The target was a DprA winged helix domain-containing protein from an unclassified Boseongicola, possibly a single domain of it.

Target sequence: MDALDALEIATAYLRAAAPEFTVKDFSMNTGLNLDLATVTLDALASIGALEAGVGKGWDRSYVIKNRPSQRHGSF

Starting antibody Fv, numbered sequentially along each chain: VH: QVQLVQSGAEVKKPGASVKVSCKASGYNFTEFMIHWVRQAPGQRPEWMGWIFPENGNTKYSQKFQDRVNLTRDTSASTVFMELINLRFEDTAIYYCIRESLSRPWGQGTLVTVSS VL: EIVLTQSPLSLPVTLGQPASISCRSSQDLVHVFGINFLNWFQQRPGQSPRRLIYKNNRRVSGVPDRFSGSGSGTDFTLRISRVEAEDIGVYYCMQTLQNPYTFGQGTRLEIK

A model of the two together, with the target as the first chain:
């Protein structure tokens, strides 16, 4: 397998991330580009792990609703 | 208006290094990731890496990882690309690119490596 | 790394006629929501490239609606419904799913 997929990367980030963060905060720590980061975080919001807040682009924010407990991709 | 203005053309000998600057204006410099891409004559563009100006974090293509260094000066709203141990095949136009919806590119910097 | 193969490499067209450019990827570019991380860039003569299409089928603001992207997975197409003189240039596909990001070889669009 090449690189970890974006969902696995996001799960690892969320274990210790601040309760609220932006796409910029996420990308600075994960290296995912703007489009990929936003799609990944929105997917997690769609399943209730995050709540999408206000803002666009790099300033779009998210609140953690269901923090992952370990590195298995579970929510 | 977003602008990325790059430093002028360079002529270098094999084994030398080059440092290309990219000065940004028209937006909040630290908010956007900056990529570097080069295009050699007759070749497809190659992605070299990115830098996030706020914290200086970088990621490099494995091809360039041992020879490229991306840095920034936030007070000057400028990113720099340094490539060391230049070879003839490093002759290319080097571009900085802002990571945003439109992805504006700088005007390009021709680096020519010749003996 | 993901290899992108464009065809044709040279595309002569008549003004007012449609044009299509193919990009084939060595690996799936699909991600969540069925979104494909394939971009199209246009480089007009003497200019820096600009992005036309992102996420396969989304136009960047200000790009004319005669440009559209389609396809999924490994096969992608950029279509120009009515070619205009300002469309002369080189078109590149680029994937942004996986590092290193990679480009196609380019397709040179020329007016007959």
């Amino acid at each position: 397998m090449d690189a970890l997929d974006a969902l696995e990367i996001a799960t690892a980030y969320l274990r210790a991330a601040a309760p609220e963060f932006t796409v910029k905060d996420f990308s600075m720590n994960t290296g995912l580009n703007l489009d990929l980061a936003t799609v990944t975080l929105d997917a997690l919001a769609s399943i209730g792990a995050l709540e999408a807040g206000v803002g666009k682009g790099w300033d779009r924010s998210y609140v953690i609703k269901n923090r992952p407990s370990q590195r298995h991709g579970s929510f | 208006q977003v602008q990325l203005v790059q430093s002028g053309a360079e002529v270098k000998k094999p084994g030398a290094s080059v440092k290309v600057s990219c000065k940004a204006s028209g937006y909040n410099f630290t908010e956007f990731m900056i990529h570097w891409v080069r295009q050699a004559p007759g070749q497809r563009p190659e992605w070299m890496g990115w830098i996030f100006p706020e914290n200086g974090n970088t990621k490099y293509s494995q091809k360039f990882q041992d020879r490229v260094n991306l840095t920034r000066d936030t007070s000057a709203s400028t990113v720099f690309m340094e490539l060391i141990n230049l070879r003839f095949e490093d002759t290319a136009i080097y571009y900085c690119i802002r990571e945003s919806l439109s992805r504006p590119w700088g005007q390009g910097t021709l680096v020519t490596v010749s003996s | 790394e993901i290899v992108l193969t464009q065809s044709p490499l040279s595309l002569p067209v008549t003004l007012g006629q449609p044009a299509s450019i193919s990009c084939r990827s060595s690996q799936d570019l699909v991600h969540v929501f069925g979104i494909n991380f394939l971009n199209w860039f246009q480089q007009r003569p003497g200019q820096s490239p600009r992005r036309l299409i992102y996420k396969n089928n989304r136009r960047v603001s200000g790009v004319p609606d005669r440009f559209s992207g389609s396809g999924s997975g490994t096969d992608f197409t950029l279509r120009i419904s009515r070619v205009e003189a300002e469309d002369i240039g080189v078109y590149y596909c680029m994937q942004t799913l996986q590092n290193p990001y990679t480009f196609g070889q380019g397709t040179r669009l020329e007016i007959k």

All structures and binding effects described here were computed, not measured.

The first design carried heavy Asn55→Lys in CDR-H2, where the asparagine had rested against target Met28. In this model, the mutation appeared to leave the binder much worse at binding. No reliable pose emerged; a long, charged side chain may have been unsuitable beside the methionine. The starting design remained the parent.

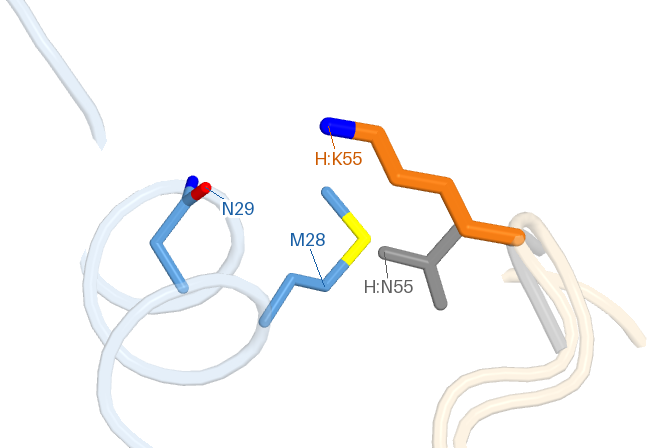
Heavy Asn55→Lys overlaid on the parent's pose near target Met28 and Asn29, with the old side chain gray, the new one orange and target residues blue. These views use one predicted model apiece and draw its polar contacts as dashes; the text follows the consensus of the predictions, so the two can differ.

The second design combined heavy Phe52→Asn with light Val32→Phe/Arg58→Asn. Heavy Phe52 (CDR-H2) had packed against target Lys24, Ser27, Met28 and Trp58, and light Val32 (CDR-L1) against target Leu7, Val39 and Ala43. Light Arg58 (CDR-L2) had made no stable contact. Following these mutations, predicted binding was stronger, and this design became the parent. Heavy Asn52 hydrogen-bonded to the target Met28 backbone, light Phe32 added target Thr40 to the valine's contacts, and light Asn58 stayed unengaged. Heavy Phe32 and Met33 shifted from target Trp58 toward Leu34 and Met28/Gly31, respectively, and heavy Glu31 no longer lay near the like-charged target Asp59. Fuller hydrophobic packing and the new bond may both have helped, but their contributions could not be separated.

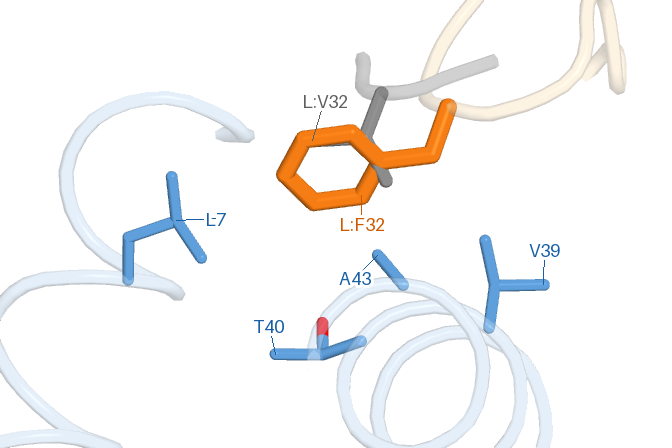
Light Val32→Phe with target Leu7, Val39, Thr40 and Ala43.

Light Lys55→Gly altered a CDR-L2 residue that had packed against target Asp35. The variant was predicted to lose much of the parent's affinity and was set aside. Its pose was uncertain. Glycine presumably removed both the packing and a positive charge near the aspartate, and may have loosened the loop.

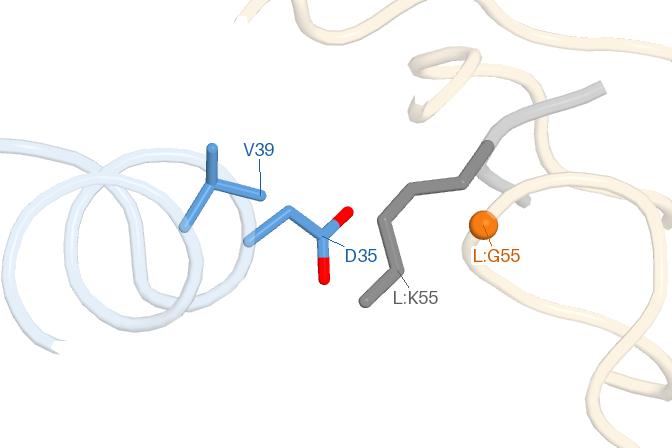
Light Lys55→Gly near target Asp35 and Val39.

Light Thr96→Asn lay in CDR-L3, where the threonine's backbone had hydrogen-bonded to target Asn33. With this mutation in place, the model suggested better binding, and the design became the parent. Light Asn96 kept the backbone bond and formed another with target Asp35, probably because its amide reached farther than the threonine hydroxyl. Heavy Phe32 also regained target Trp58, and heavy Asn52 packed against target Met28.

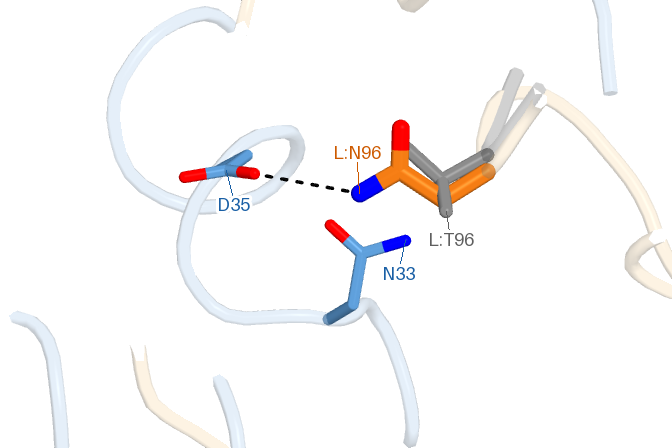
Light Thr96→Asn with target Asn33 and Asp35.

Light Tyr101→Arg replaced a CDR-L3 residue that had both packed against and hydrogen-bonded to target Asn33. In the model, the binder appeared far worse, and the parent was retained. The arginine only grazed target Asn33. Light Lys55 gained a salt bridge to target Asp35, but light Arg51 and Asn96 lost their bonds to it. Other contacts shifted at the edges. The tyrosine's ring and hydroxyl may have helped hold this polar network in register.

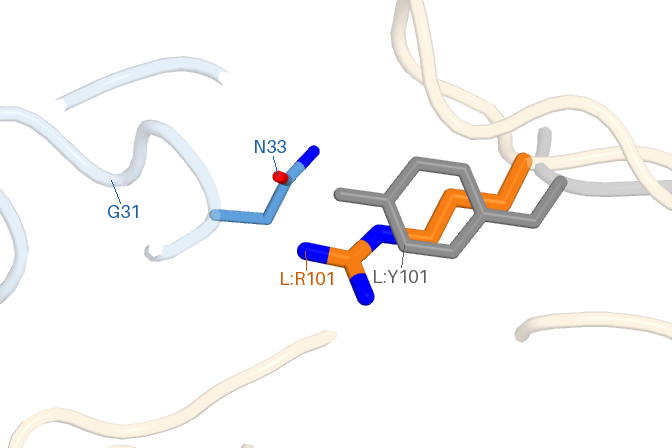
Light Tyr101→Arg with target Gly31 and Asn33.

The next design joined heavy Thr30→Ile/Glu54→Trp to light Tyr101→Val. The heavy residues, in CDR-H1 and CDR-H2, had only brushed target Met28, while the tyrosine had engaged target Asn33. Following these mutations, computed binding was much weaker, and they were dropped. Heavy Ile30 remained marginal, heavy Trp54 and light Val101 found no stable partner, and heavy Asn52 lost its packing against target Met28. The result was again consistent with a need for the tyrosine, although the heavy mutations may have contributed.

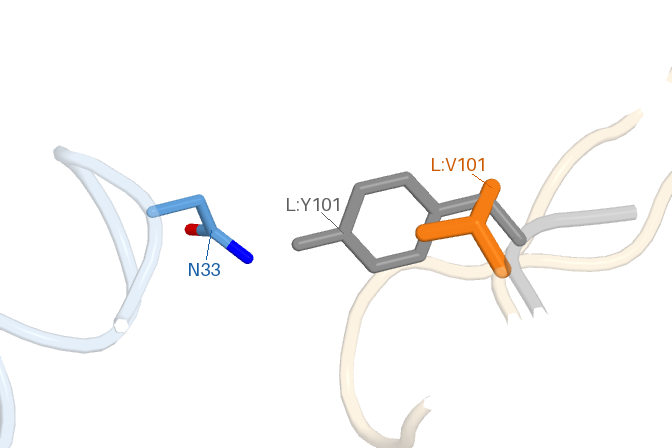
Light Tyr101→Val with target Asn33.

Heavy Glu31→Gln/Met33→His/Glu99→Val spanned CDR-H1 and CDR-H3. Heavy Glu31 had formed a salt bridge with target Lys24, and heavy Met33 had packed against target Met28 and Gly31. Heavy Glu99 had contacted target Asn33 and Leu34, hydrogen-bonding to the latter's backbone. The variant was expected to lose considerable affinity and was not kept. No dependable pose was obtained. Glutamine lacks the charge for a salt bridge and valine's side chain cannot accept a hydrogen bond, but no single cause was isolated.

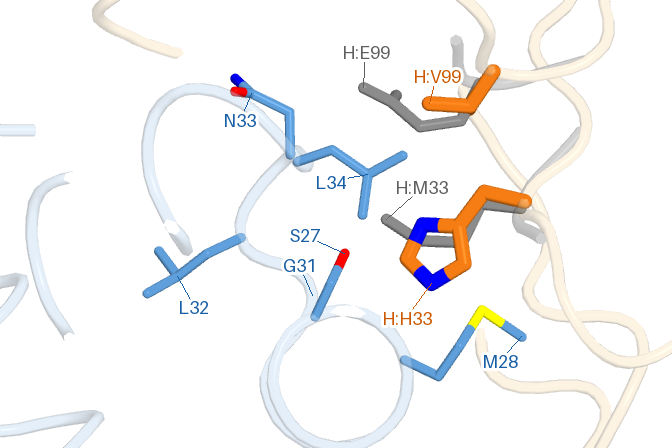
Heavy Glu99→Val/Met33→His overlaid on the parent's pose near target Met28, Gly31, Asn33 and Leu34.

Light Phe37→Tyr added a hydroxyl to a CDR-L1 ring that had lain against target Asp35, Leu36 and Val39. With tyrosine in place, the prediction pointed to far poorer binding, so the parent stood. The complex could not be placed with confidence. The hydroxyl may have crowded a snug site or been buried without a partner.

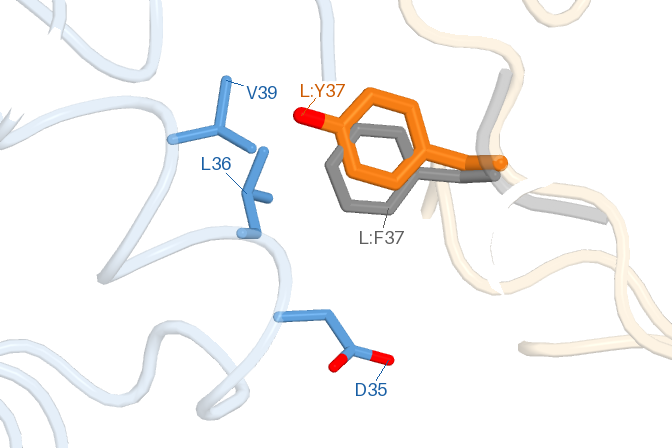
Light Phe37→Tyr overlaid on the parent's pose near target Asp35, Leu36 and Val39.

Heavy Phe32→Met was then paired with light Phe33→Glu/Gln98→Met. Heavy Phe32 (CDR-H1) had packed against target Lys24, Leu34 and Trp58, light Phe33 (CDR-L1) against target Asp42, Ala43 and Ser46, and light Gln98 (CDR-L3) against target Met1. In this model, the combination appeared to weaken binding greatly and was discarded. The pose was unresolved. Losing the aromatic rings, or bringing a carboxylate near target Asp42, could have been responsible.

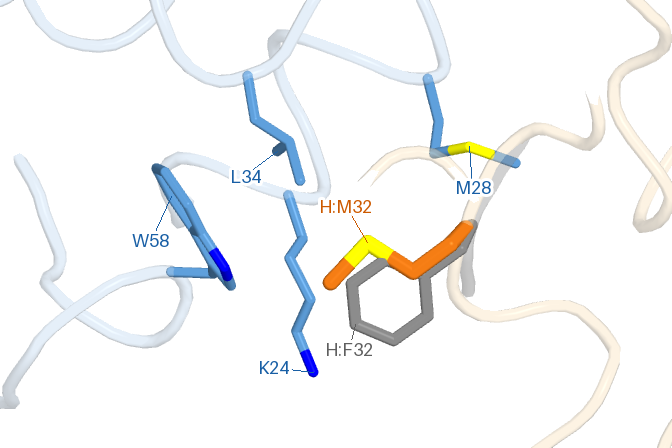
Heavy Phe32→Met overlaid on the parent's pose near target Lys24, Met28, Leu34 and Trp58.

Heavy Asn52→Gln lengthened the side chain that had packed against target Met28 and hydrogen-bonded to its backbone. Following the mutation, predicted binding was much weaker, and asparagine was retained. Glutamine made the same interactions, so the contacts did not explain the result.

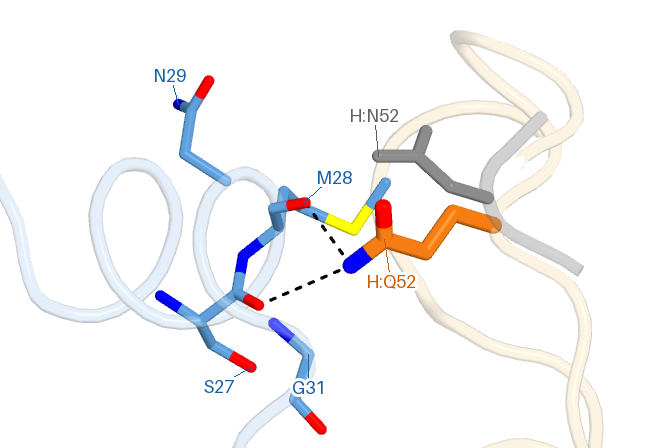
Heavy Asn52→Gln with target Ser27, Met28, Asn29 and Gly31.

Another design combined heavy Leu101→Ile with light Phe32→Gln/Ile35→Pro. Heavy Leu101 (CDR-H3) had packed against target Trp58. In CDR-L1, light Phe32 had covered target Ala3, Leu7, Val39, Thr40 and Ala43, and light Ile35 had touched target Val39. The variant was predicted to lose affinity heavily and was not carried forward. Light Gln32 reached only target Ala3, heavy Ile101 skimmed target Leu34 and Trp58, and light Pro35 still met target Val39. Several neighboring contacts also disappeared. Reduced hydrophobic coverage was a likely contributor, although proline could also have distorted the loop.

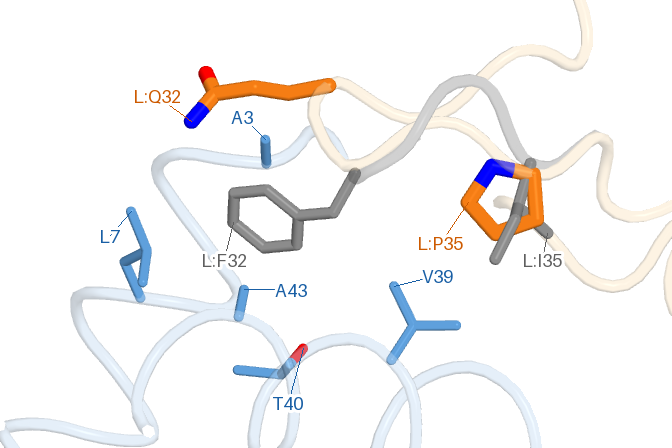
Light Phe32→Gln/Ile35→Pro with target Ala3, Leu7, Val39, Thr40 and Ala43.

Light His31→Met/Lys55→His/Leu97→Phe involved each light-chain CDR. Light His31 had packed against target Asp2, Ala3 and Leu36, and light Lys55 against target Asp35, while light Leu97 had lightly touched target Met1 and Leu36. With these mutations in place, modelled binding looked far worse, and the parent was unchanged. No trustworthy pose was found. Removing the lysine may again have been costly, but the other mutations could not be excluded.

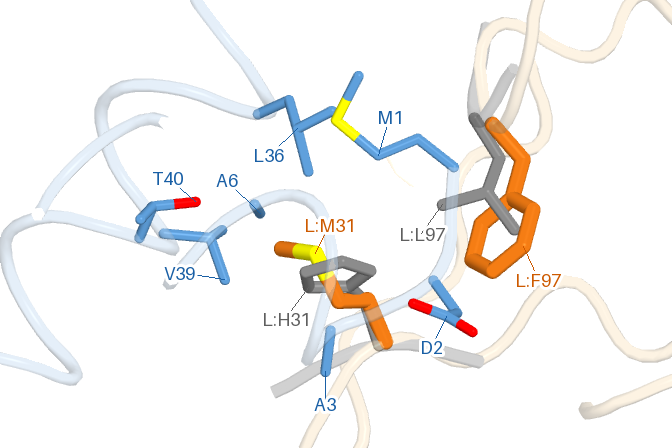
Light His31→Met/Leu97→Phe overlaid on the parent's pose near target Met1, Asp2, Ala3 and Leu36.

Light His31→Phe changed, on its own, the CDR-L1 residue beside target Asp2, Ala3 and Leu36. In this model, it appeared to improve binding, and the design became the parent. Light Phe31 kept those contacts and extended to target Ala6 and Val39, while light Phe33 also reached Val39. A larger, nonpolar ring probably suited this mostly aliphatic helical surface better than an imidazole.

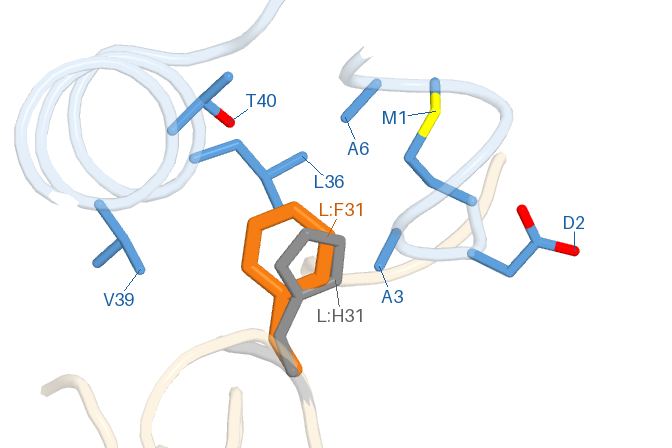
Light His31→Phe with target Asp2, Ala3, Ala6, Leu36 and Val39.

Light Phe33→Asn/Asn96→Arg/Leu97→Val followed. Light Phe33 had packed against target Val39, Asp42, Ala43 and Ser46, light Asn96 had hydrogen-bonded to target Asn33 and Asp35, and light Leu97 had shared a backbone hydrogen bond with target Met1. After these mutations, computed binding was much weaker, and they were dropped. The pose was indeterminate. Loss of the ring, or crowding by arginine where a compact amide had fitted, might have accounted for this.

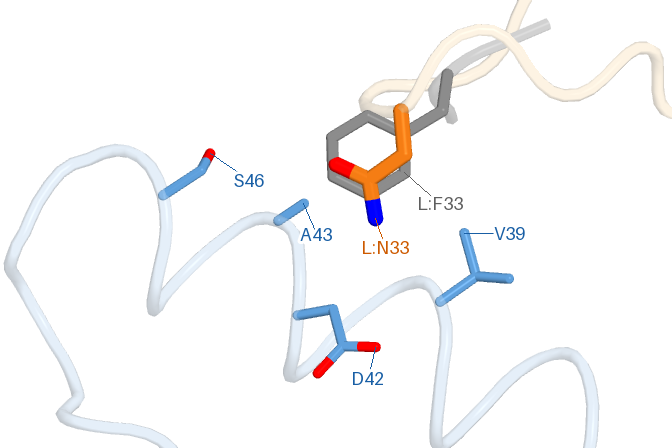
Light Phe33→Asn near target Val39, Asp42, Ala43 and Ser46.

Light Gln98→Ser shortened a CDR-L3 residue that had been in only faint contact with target Met1. The variant was expected to keep roughly the parent's affinity and did not replace it. Serine hydrogen-bonded to the target Met1 backbone, but a bond at a probably mobile terminus may have been worth little.

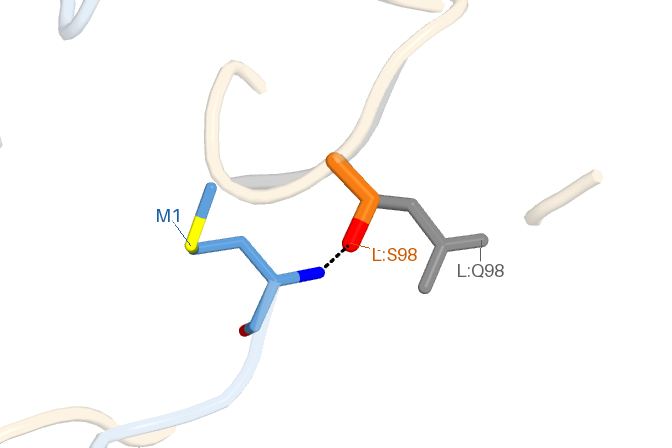
Light Gln98→Ser with target Met1.

The best design overall carried heavy Phe52→Asn and light His31→Phe/Val32→Phe/Arg58→Asn/Thr96→Asn. It was predicted to bind far better than the starting design, with a confidently modelled interface.

Final sequence: VH: QVQLVQSGAEVKKPGASVKVSCKASGYNFTEFMIHWVRQAPGQRPEWMGWINPENGNTKYSQKFQDRVNLTRDTSASTVFMELINLRFEDTAIYYCIRESLSRPWGQGTLVTVSS VL: EIVLTQSPLSLPVTLGQPASISCRSSQDLVFFFGINFLNWFQQRPGQSPRRLIYKNNNRVSGVPDRFSGSGSGTDFTLRISRVEAEDIGVYYCMQNLQNPYTFGQGTRLEIK

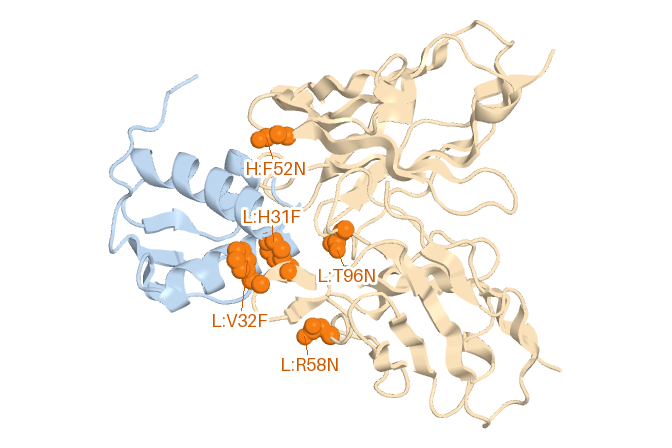
The final complex, with the target pale blue, the binder pale orange and side chains that differ from the start as orange spheres.

Overall, the predictions favored nonpolar rings at light positions 31, 32, 33 and 37, covering the helical surface around target Ala3, Ala6, Leu7, Leu36, Val39 and Ala43. Phenylalanine was supported by single mutations at light 31 and 37, but only by combined mutations at light 32 and 33. Target Asn33 and Asp35 were best served by a polar network comprising light Tyr101, the compact amide of light Asn96, and the positive charges of light Lys55 and framework Arg51.

On the heavy chain, the favored arrangement placed Asn52 at the target Met28 backbone, Glu31 opposite target Lys24 and Glu99 at the target Leu34 backbone. Heavy Phe32, Met33 and Trp50 supplied the surrounding packing. The predictions argued against lysine at heavy 55, glutamine at heavy 52, a hydroxyl on light Phe37, removal of light Lys55 or Tyr101 and, less directly, polar replacements for the CDR-L1 rings. An added hydrogen bond to the target's N-terminus offered no clear predicted benefit.